# Mutating an antibody Fv against a Capnocytophaga toxin

The target is a toxin from Capnocytophaga: MNYKFKATPNFAKELKTLAKKYKSLKQDIEELKKEYEENPLLGNSLGGGYRKIRLKISSKKQGKRGGARVITHEVILNIATDEETTSVLLISIYDKSDFSTIDITPFKDFVKEYREQEEENLKNK

The starting Fv, numbered sequentially along its heavy (H:) and light (L:) chains, is: VH: QVQLVQSGAEVKKPGASVKVSCKASGYTFTKYDLNWVRQAPGQGLEWMGDIDPDNGDTQYDKKFQGRVTMTRDTSISTAYMELSRLRSDDTAVYYCARPQSPYAPNDELAVWGQGTTVTVSS VL: DIQMTQSPSFLSASVGDRVTITCRASQGNIDSFAWYQQKPEKAPKRLIYATDVLASGVPSRFSGSGSGTEFTLTISSLQPEDFATYYCQQGSGDGLTFGQGTKLEIK

In silico complex, binder last:
């Protein structure tokens, strides 16, 4: 099983902001990608391919209270070769101490358009 | 095979302390958090706290703050839970348990110890 | 703190029945959700994690679903070995909270 990770502009912006506060965060994301490949059903399902994943921030001071949350969307791409690819879109990242929850509704139109373009790109290959 | 093996049953008097051990095997001890959960006779499950064995960081449920101490010895892959100033309502089975994921915090408990019965009576 | 209210507290059913147990969270900010089975004098056994993922070695007659504040465990065709107490559990980074349990008795 092959994995493909892509970040939305929103995720990239949020990660940049949080990484100023937590120096480990970019590496923490790379470790999350590795675990995603080893355990593809991380976190809680939000329906429709969306998941909420708890991320421990290694550089955050003291205790295990409050880490980050990562919102993802995933699909399985059927490529014309014998290999399947799980396409994981990183949508949002936030510090639990800043937000108790977030609404994923604003992301749904972008994700739909991204997945339609992704499918179209595979047809032209 | 992943296992958590706990110390044997204990009988204590009110006011005493108890220290329960949990020896891990079959996995990298320092990569996974370890949780302590208790169950009084005929009652439900009650989370007490957790420890990160890599650095010793702990988190305790409010109910036990000030009475519980969780520690570990990484050289023997063993975690400990000590409960002080015991009362009769601390009579319970005490479990250690490990989550599924080593990297993302995941509080879903995949592996459980066999339990340690602690009886507090005068 | 997030509280988990589990219903029913007791359930009596026959072999072959479809059984549903519900758990309601006091808040919708749950990061992880699981179901456990516990038999007398045994440690709990994880059945479902991540709301709807079947744990390894658990029979396919067990399933989980839910979102927001409401979660369900379903046993599609009850077997004699399913006599047990079932607990739901949430994780939110500040610790774990279990439901009070559902005791399932076979008629």
């Amino acid at each position: 099983m092959n994995y493909k990770f892509k970040a939305t502009p929103n995720f990239a912006k949020e990660l940049k902001t949080l990484a100023k506060k937590y120096k480990s965060l970019k590496q923490d994301i790379e470790e999350l990608k590795k675990e995603y490949e080893e355990n593809p059903l991380l976190g809680n399902s939000l329906g429709g391919g969306y998941r909420k994943i708890r991320l421990k921030i290694s550089s955050k001071k003291q205790g295990k209270r409050g880490g980050a949350r990562v919102i993802t969307h995933e699909v399985i791409l059927n490529i014309a070769t014998d290999e399947e690819t799980t396409s994981v879109l990183l949508i949002s990242i936030y510090d639990k101490s800043d937000f108790s929850t977030i609404d994923i509704t604003p992301f749904k139109d972008f994700v739909k358009e991204y997945r339609e373009q992704e499918e179209e790109n595979l047809k032209n290959k | 095979q992943v296992q958590l093996v706990q110390s044997g049953a204990e009988v204590k008097k009110p006011g005493a302390s108890v220290k329960v051990s949990c020896k891990a095997s079959g996995y990298t001890f320092t990569k996974y958090d370890l949780n302590w959960v208790r169950q009084a006779p005929g009652q439900g499950l009650e989370w007490m706290g957790d420890i990160d064995p890599d650095n010793g960081d702990t988190q305790y449920d409010k109910k036990f703050q000030g009475r519980v101490t969780m520690t570990r010895d990484t050289s023997i892959s063993t975690a400990y839970m000590e409960l002080s100033r015991l009362r009769s309502d601390d009579t319970a089975v005490y479990y250690c348990a490990r989550p599924q994921s080593p990297y993302a915090p995941n509080d879903e408990l995949a592996v459980w110890g066999q339990g340690t019965t602690v009886t507090v009576s005068s | 703190d997030i509280q988990m209210t589990q219903s029913p507290s007791f359930l009596s059913a026959s072999v072959g029945d479809r059984v549903t147990i519900t758990c309601r969270a006091s808040q919708g900010n749950i990061d992880s959700f699981a179901w456990y089975q516990q038999k007398p004098e045994k440690a709990p056994k994880r059945l479902i994690y991540a709301t709807d993922v079947l744990a390894s070695g658990v029979p396919s007659r067990f399933s989980g679903s839910g979102s927001g504040t409401e979660f369900t465990l379903t046993i599609s065709s009850l077997q004699p070995e399913d006599f047990a107490t079932y607990y739901c559990q949430q994780g939110s980074g500040d610790g774990l909270t279990f439901g009070q349990g559902t005791k399932l008795e076979i008629k």

All structures and binding effects described here are predicted by computation, not measured in a laboratory.

## Candidate 1: H:Y103R

With H:Y103R, the predicted affinity for the target rises. In CDR-H3, H:Tyr103 lies against the target's Glu31 and Glu35. Arginine keeps both contacts, adding a salt bridge to Glu31 and a backbone hydrogen bond to Glu35, so its positive charge plausibly suits this acidic patch. L:Ile30, L:Ala50 and L:Thr51 also gain backbone hydrogen bonds to the target. This candidate becomes the template, the design on which further mutations are made.

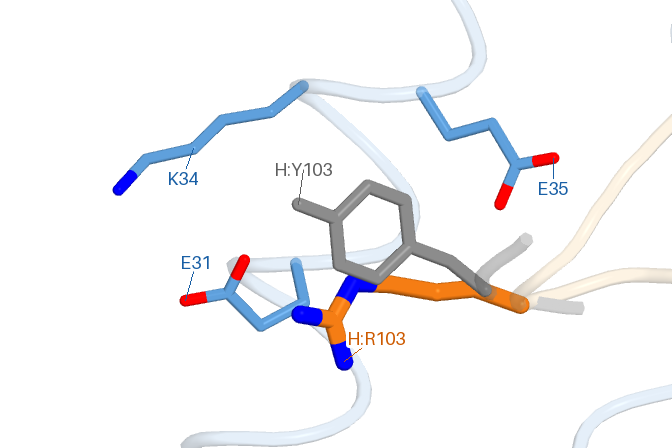
H:Y103R near target Glu31, Lys34 and Glu35, with the old side chain gray, the new one orange and target residues blue. Only one of the repeated predictions is pictured each time, with dashes for its possible hydrogen bonds; the text follows the consensus of the predictions, so the two can differ.

## Candidate 2: H:Q59N and L:A50V

Bearing H:Q59N and L:A50V, the binder is predicted to hold the target with about the same strength. In CDR-H2, asparagine only grazes the target's Arg65, as glutamine does. In CDR-L2, valine preserves alanine's backbone hydrogen bond with target Ser45 and adds packing against Gly43 and Asn44. The extra contact brings the pair no evident advantage, and the template is unchanged.

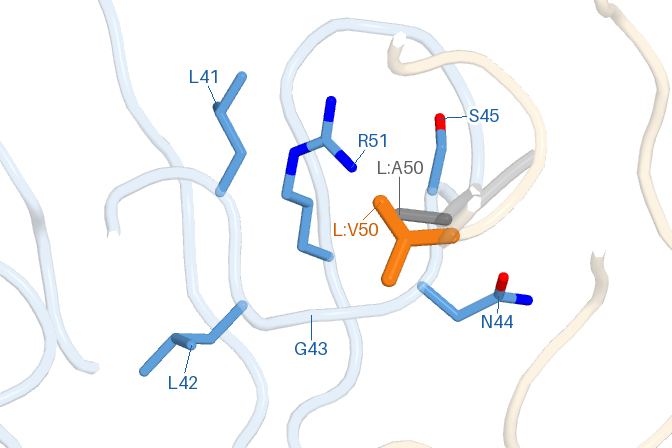
L:A50V beside target Gly43, Asn44 and Ser45.

## Candidate 3: H:D107Y and L:A50D

Following H:D107Y and L:A50D, binding is expected to be far weaker than the template's. The variant cannot be placed reliably on the target, so only the old contacts offer clues. Tyrosine removes the charge that pairs H:Asp107, in CDR-H3, with target Arg54, while aspartate puts a charge where L:Ala50 meets the backbone of target Ser45. Either could be responsible, and neither is kept.

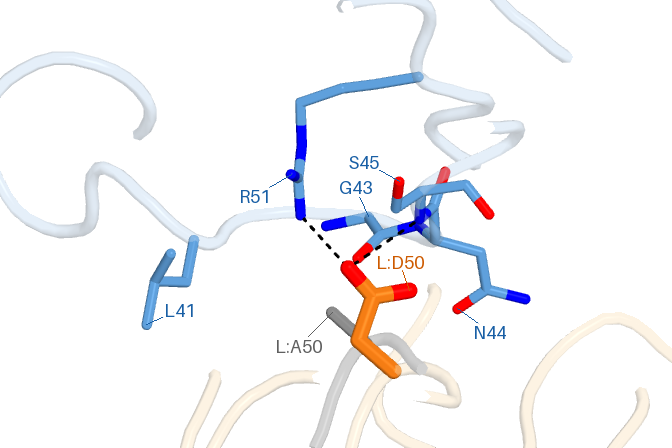
L:A50D with target Asn44, Ser45 and Arg51.

## Candidate 4: L:V53W

What L:V53W produces is much weaker predicted binding. In CDR-L2, L:Val53 makes a hydrophobic contact with the target's Leu41. Tryptophan is also hydrophobic but much larger, and no dependable complex emerges with it. The site probably lacks room for an indole ring, and valine stays.

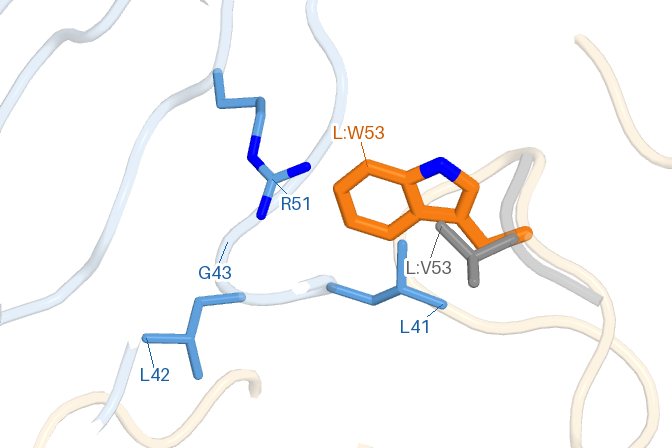
L:V53W near target Leu41, Leu42 and Gly43.

## Candidate 5: L:F33L and L:T51A

Of the template and the variant with L:F33L and L:T51A, the better predicted binder is the template. L:Phe33 in CDR-L1 and L:Thr51 in CDR-L2 both make backbone hydrogen bonds to target Asn44, and threonine also bonds to it through its side chain. Alanine lacks that hydroxyl, and leucine may support its loop differently. The variant's position is uncertain and the two effects cannot be separated. Both mutations are dropped.

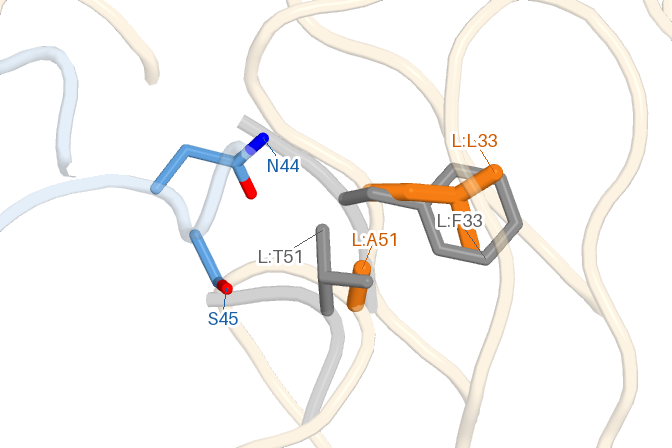
L:F33L and L:T51A, overlaid on the template's pose, with target Asn44 and Ser45.

## Candidate 6: H:N106D and L:V53A

The predicted effect of H:N106D and L:V53A on affinity is beneficial. In CDR-H3, H:Asn106 hydrogen-bonds to the backbone of target Gly43. Aspartate gives this up and brushes the target's Arg54 and Lys64, whose positive charges may favor it even without a salt bridge.

L:Ala53 still reaches target Leu41, now joined by the framework residue L:Tyr49, perhaps because a smaller neighbor allows a closer approach. L:Asn29 and L:Asp31 gain packing against target Thr101 and Arg54 respectively, while H:Pro102 leaves target Glu35. Neither mutation can be credited alone, and both enter the template.

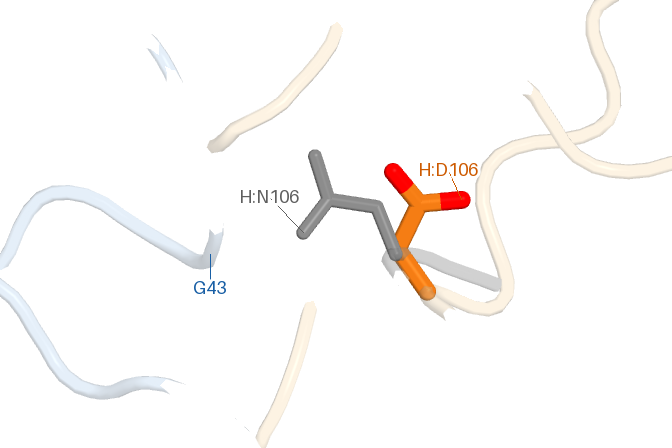
H:N106D beside target Gly43.

## Candidate 7: L:S32P and L:G95A

With L:S32P and L:G95A, the computed affinity falls sharply. L:Ser32 in CDR-L1 only skims target Asn44, and L:Gly95 in CDR-L3 scarcely reaches target Arg65. Such slight contacts do not explain why the variant finds no convincing fit. Loop shape may matter, since proline restricts the backbone and alanine disfavors some conformations open to glycine. The template stands.

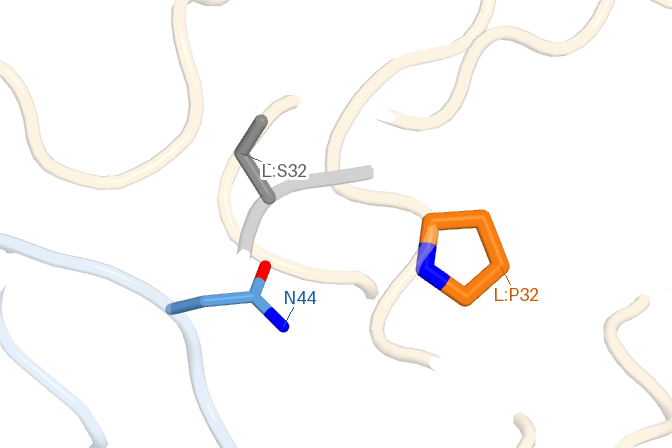
L:S32P, superimposed on the template's pose, near target Asn44.

## Candidate 8: H:R103Y

Bearing the reversion H:R103Y, the binder is predicted to bind far less strongly. In the current template, H:Arg103 rests against target Glu35 and makes a backbone hydrogen bond to it, whereas tyrosine leaves the binding mode unresolved. The salt bridge to target Glu31 is already absent, so its loss cannot be the cause. A broader attraction to the acidic surface is possible. Arginine is retained.

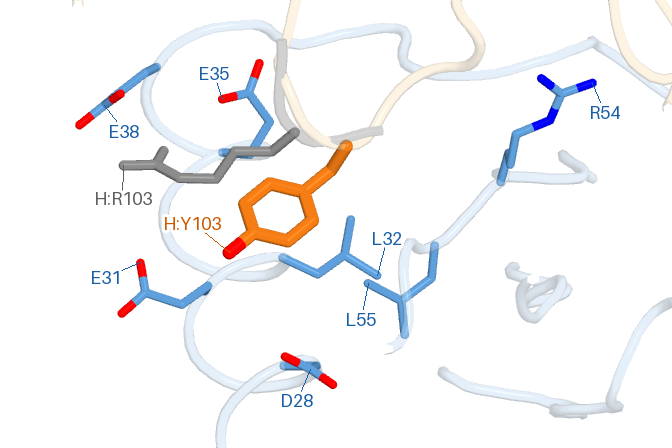
H:R103Y among target Asp28, Glu31, Glu35 and Glu38.

## Candidate 9: H:D106W

Following H:D106W, the target is expected to be bound less well than by the template. Tryptophan lies against the target's Arg54 and Lys64, which aspartate hardly touches, but L:Tyr49 loses its contact with target Leu41. Beside these basic residues, a small acidic side chain appears more useful than added packing. H:Asp106 remains.

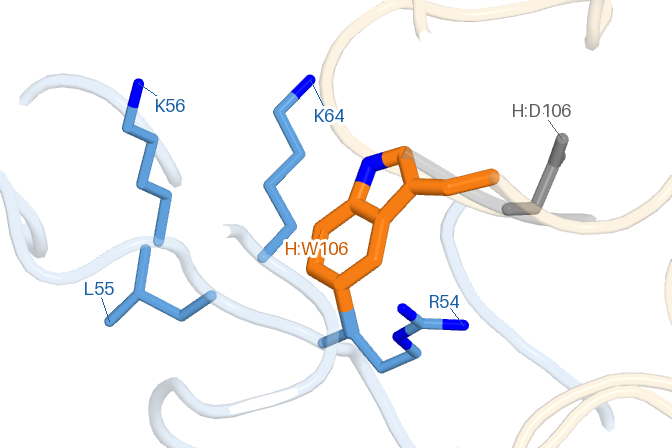
H:D106W with target Arg54, Lys56 and Lys64.

## Candidate 10: H:P105L

What H:P105L produces is tighter modelled binding. Proline at this CDR-H3 position contacts target Lys64, whereas leucine settles against target Glu35 and Leu42. H:Ala104 gains a backbone hydrogen bond to target Arg54, and H:Asp57 now meets Lys64. In exchange, H:Ser101 loses its hydrogen bond to Glu35 and H:Arg103 its packing there. A longer hydrophobic side chain and a freer backbone plausibly let the loop seat better. This variant becomes the template.

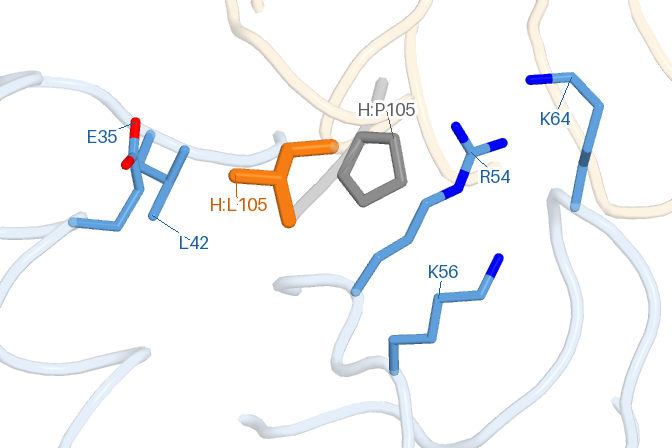
H:P105L among target Glu35, Leu42, Arg54 and Lys64.

## Candidate 11: H:Q100Y and H:R103Y

Between the template and the variant with H:Q100Y and H:R103Y, the predictions favor the template by a wide margin. Neither original CDR-H3 residue now touches the target consistently, and the variant has no trustworthy placement, so contacts give no explanation. Because H:R103Y alone is damaging in candidate 8, little can be concluded about H:Q100Y. Both are discarded.

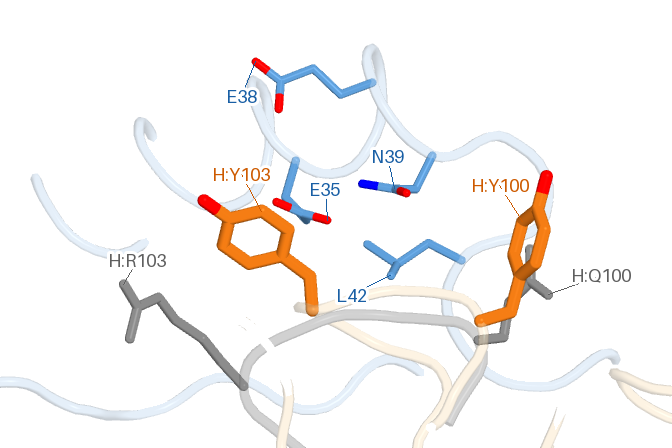
H:Q100Y and H:R103Y, overlaid on the template's pose, with target Glu35, Glu38, Asn39 and Leu42.

## Candidate 12: H:A104L

The expected effect of H:A104L on affinity is strongly detrimental. H:Ala104 in CDR-H3 bonds to target Arg54 through its backbone. Leucine could in principle do the same, yet it yields no well-defined complex. Its bulk may prevent the close approach that the bond requires. Alanine is kept.

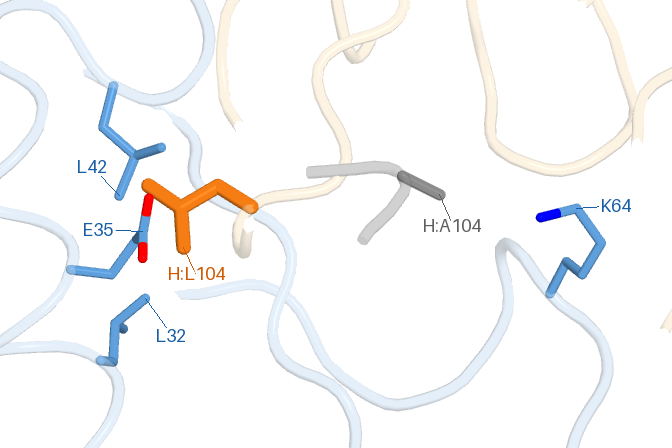
H:A104L, placed on the template's pose, near target Leu32, Glu35, Leu42 and Lys64.

## Candidate 13: H:S101T and H:P102A

With H:S101T and H:P102A, the predicted affinity drops steeply. In CDR-H3, serine's faint contact with target Leu42 gives way to threonine packing against Glu35 and Asn39, and alanine trades proline's packing against Glu35 for a backbone hydrogen bond. Salt bridges also form from H:Asp52 to target Lys56 and from H:Arg103 to target Asp28.

However, H:Gln59 and H:Ala104 lose their hydrogen bonds to target Arg65 and Arg54, and H:Leu105 parts from target Glu35. The loop seems to rearrange at a cost that the new contacts do not repay. Neither mutation is adopted.

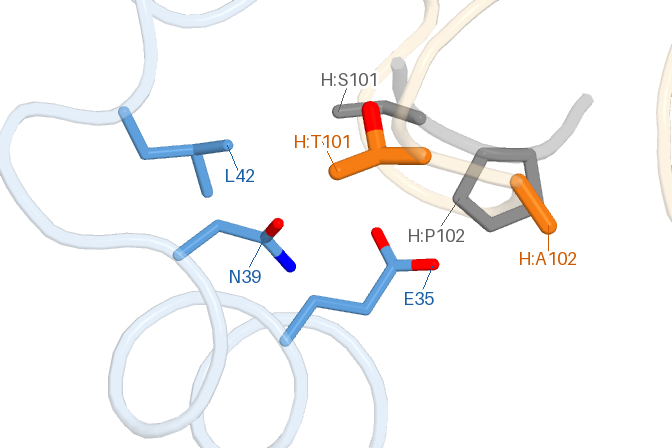
H:S101T and H:P102A, with the template laid onto the variant's pose, beside target Glu35, Asn39 and Leu42.

## Candidate 14: H:R103Y

Bearing H:R103Y, this time alongside H:Leu105, the binder is computed to bind much less strongly. Tyrosine rests against target Glu35 where arginine has no persistent contact, but the salt bridge from H:Asp50 to target Lys64 disappears. Arginine may therefore act indirectly, through overall charge or loop position. It stays in the template.

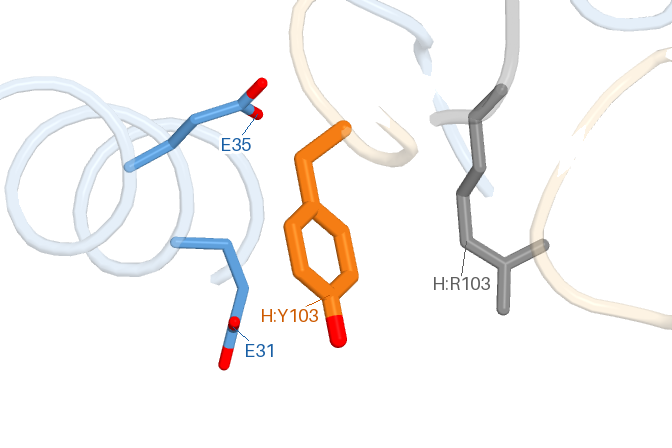
H:R103Y, with the template laid onto the variant's pose, near target Glu31 and Glu35.

## Candidate 15: H:D57G and H:R103Y

Following H:D57G and H:R103Y, predicted binding is far poorer than the template's. Glycine removes the CDR-H2 side chain that meets target Lys64, tyrosine replaces an arginine with no lasting contact, and the variant's orientation is uncertain. The reversion alone causes a large loss in candidate 14, so the contribution of H:D57G is unknown. Neither is carried forward.

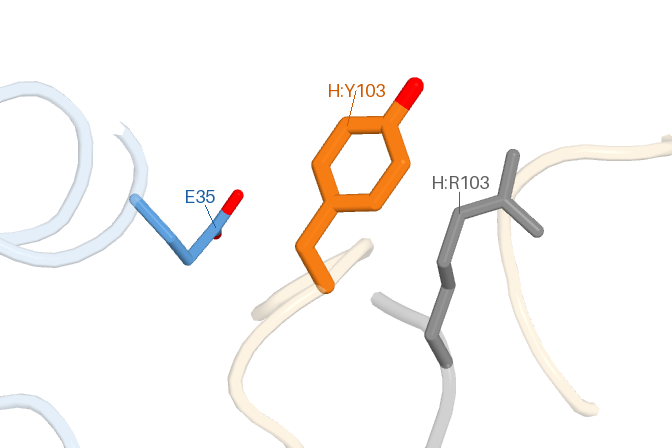
H:R103Y, overlaid on the template's pose, beside target Glu35.

## What the target asks of a binder

The best design overall is candidate 10, carrying H:Y103R, H:P105L, H:N106D and L:V53A: VH: QVQLVQSGAEVKKPGASVKVSCKASGYTFTKYDLNWVRQAPGQGLEWMGDIDPDNGDTQYDKKFQGRVTMTRDTSISTAYMELSRLRSDDTAVYYCARPQSPRALDDELAVWGQGTTVTVSS VL: DIQMTQSPSFLSASVGDRVTITCRASQGNIDSFAWYQQKPEKAPKRLIYATDALASGVPSRFSGSGSGTEFTLTISSLQPEDFATYYCQQGSGDGLTFGQGTKLEIK

It is predicted to bind far better than the starting Fv, although its interface is modelled with only moderate confidence.

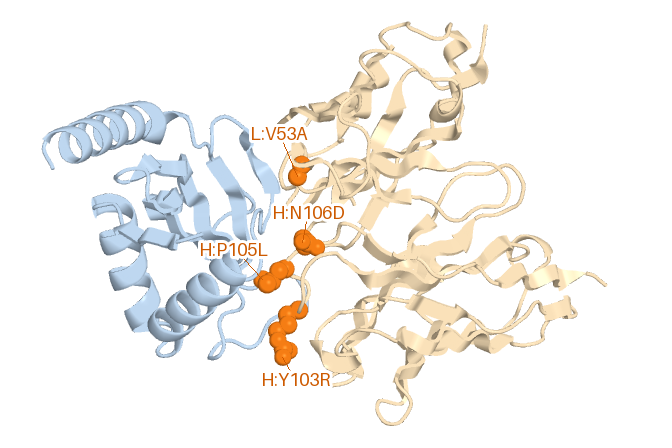
The final complex, with the target pale blue, the binder pale orange and side chains that differ from the start as orange spheres.

The predictions favor acidic side chains opposite the target's basic residues. H:Asp33 pairs with Lys64, H:Asp50 with Lys64 and Arg65, H:Asp107 with Arg54 and Arg65, and L:Asp31 with Lys52, Arg54 and Arg69. The target's strand at Asn44 and Ser45 takes hydrogen bonds from L:Phe33, L:Ala50, L:Thr51 and L:Asp52. These roles rest mainly on the modelled structure, since none of these binder positions is mutated alone.

In CDR-H3, the favored pattern is arginine at H:103, a small residue at H:104, hydrophobic leucine at H:105 against target Glu35 and Leu42, and aspartate over tryptophan at H:106. A small side chain suits L:53, near target Leu41.

The predictions disfavor tyrosine at H:103, bulk at H:104 or L:53, and the paired loop changes at H:101 and H:102 or at L:32 and L:95. Overall, they favor matched charges and a close fit over extra contacts gained at the expense of existing ones.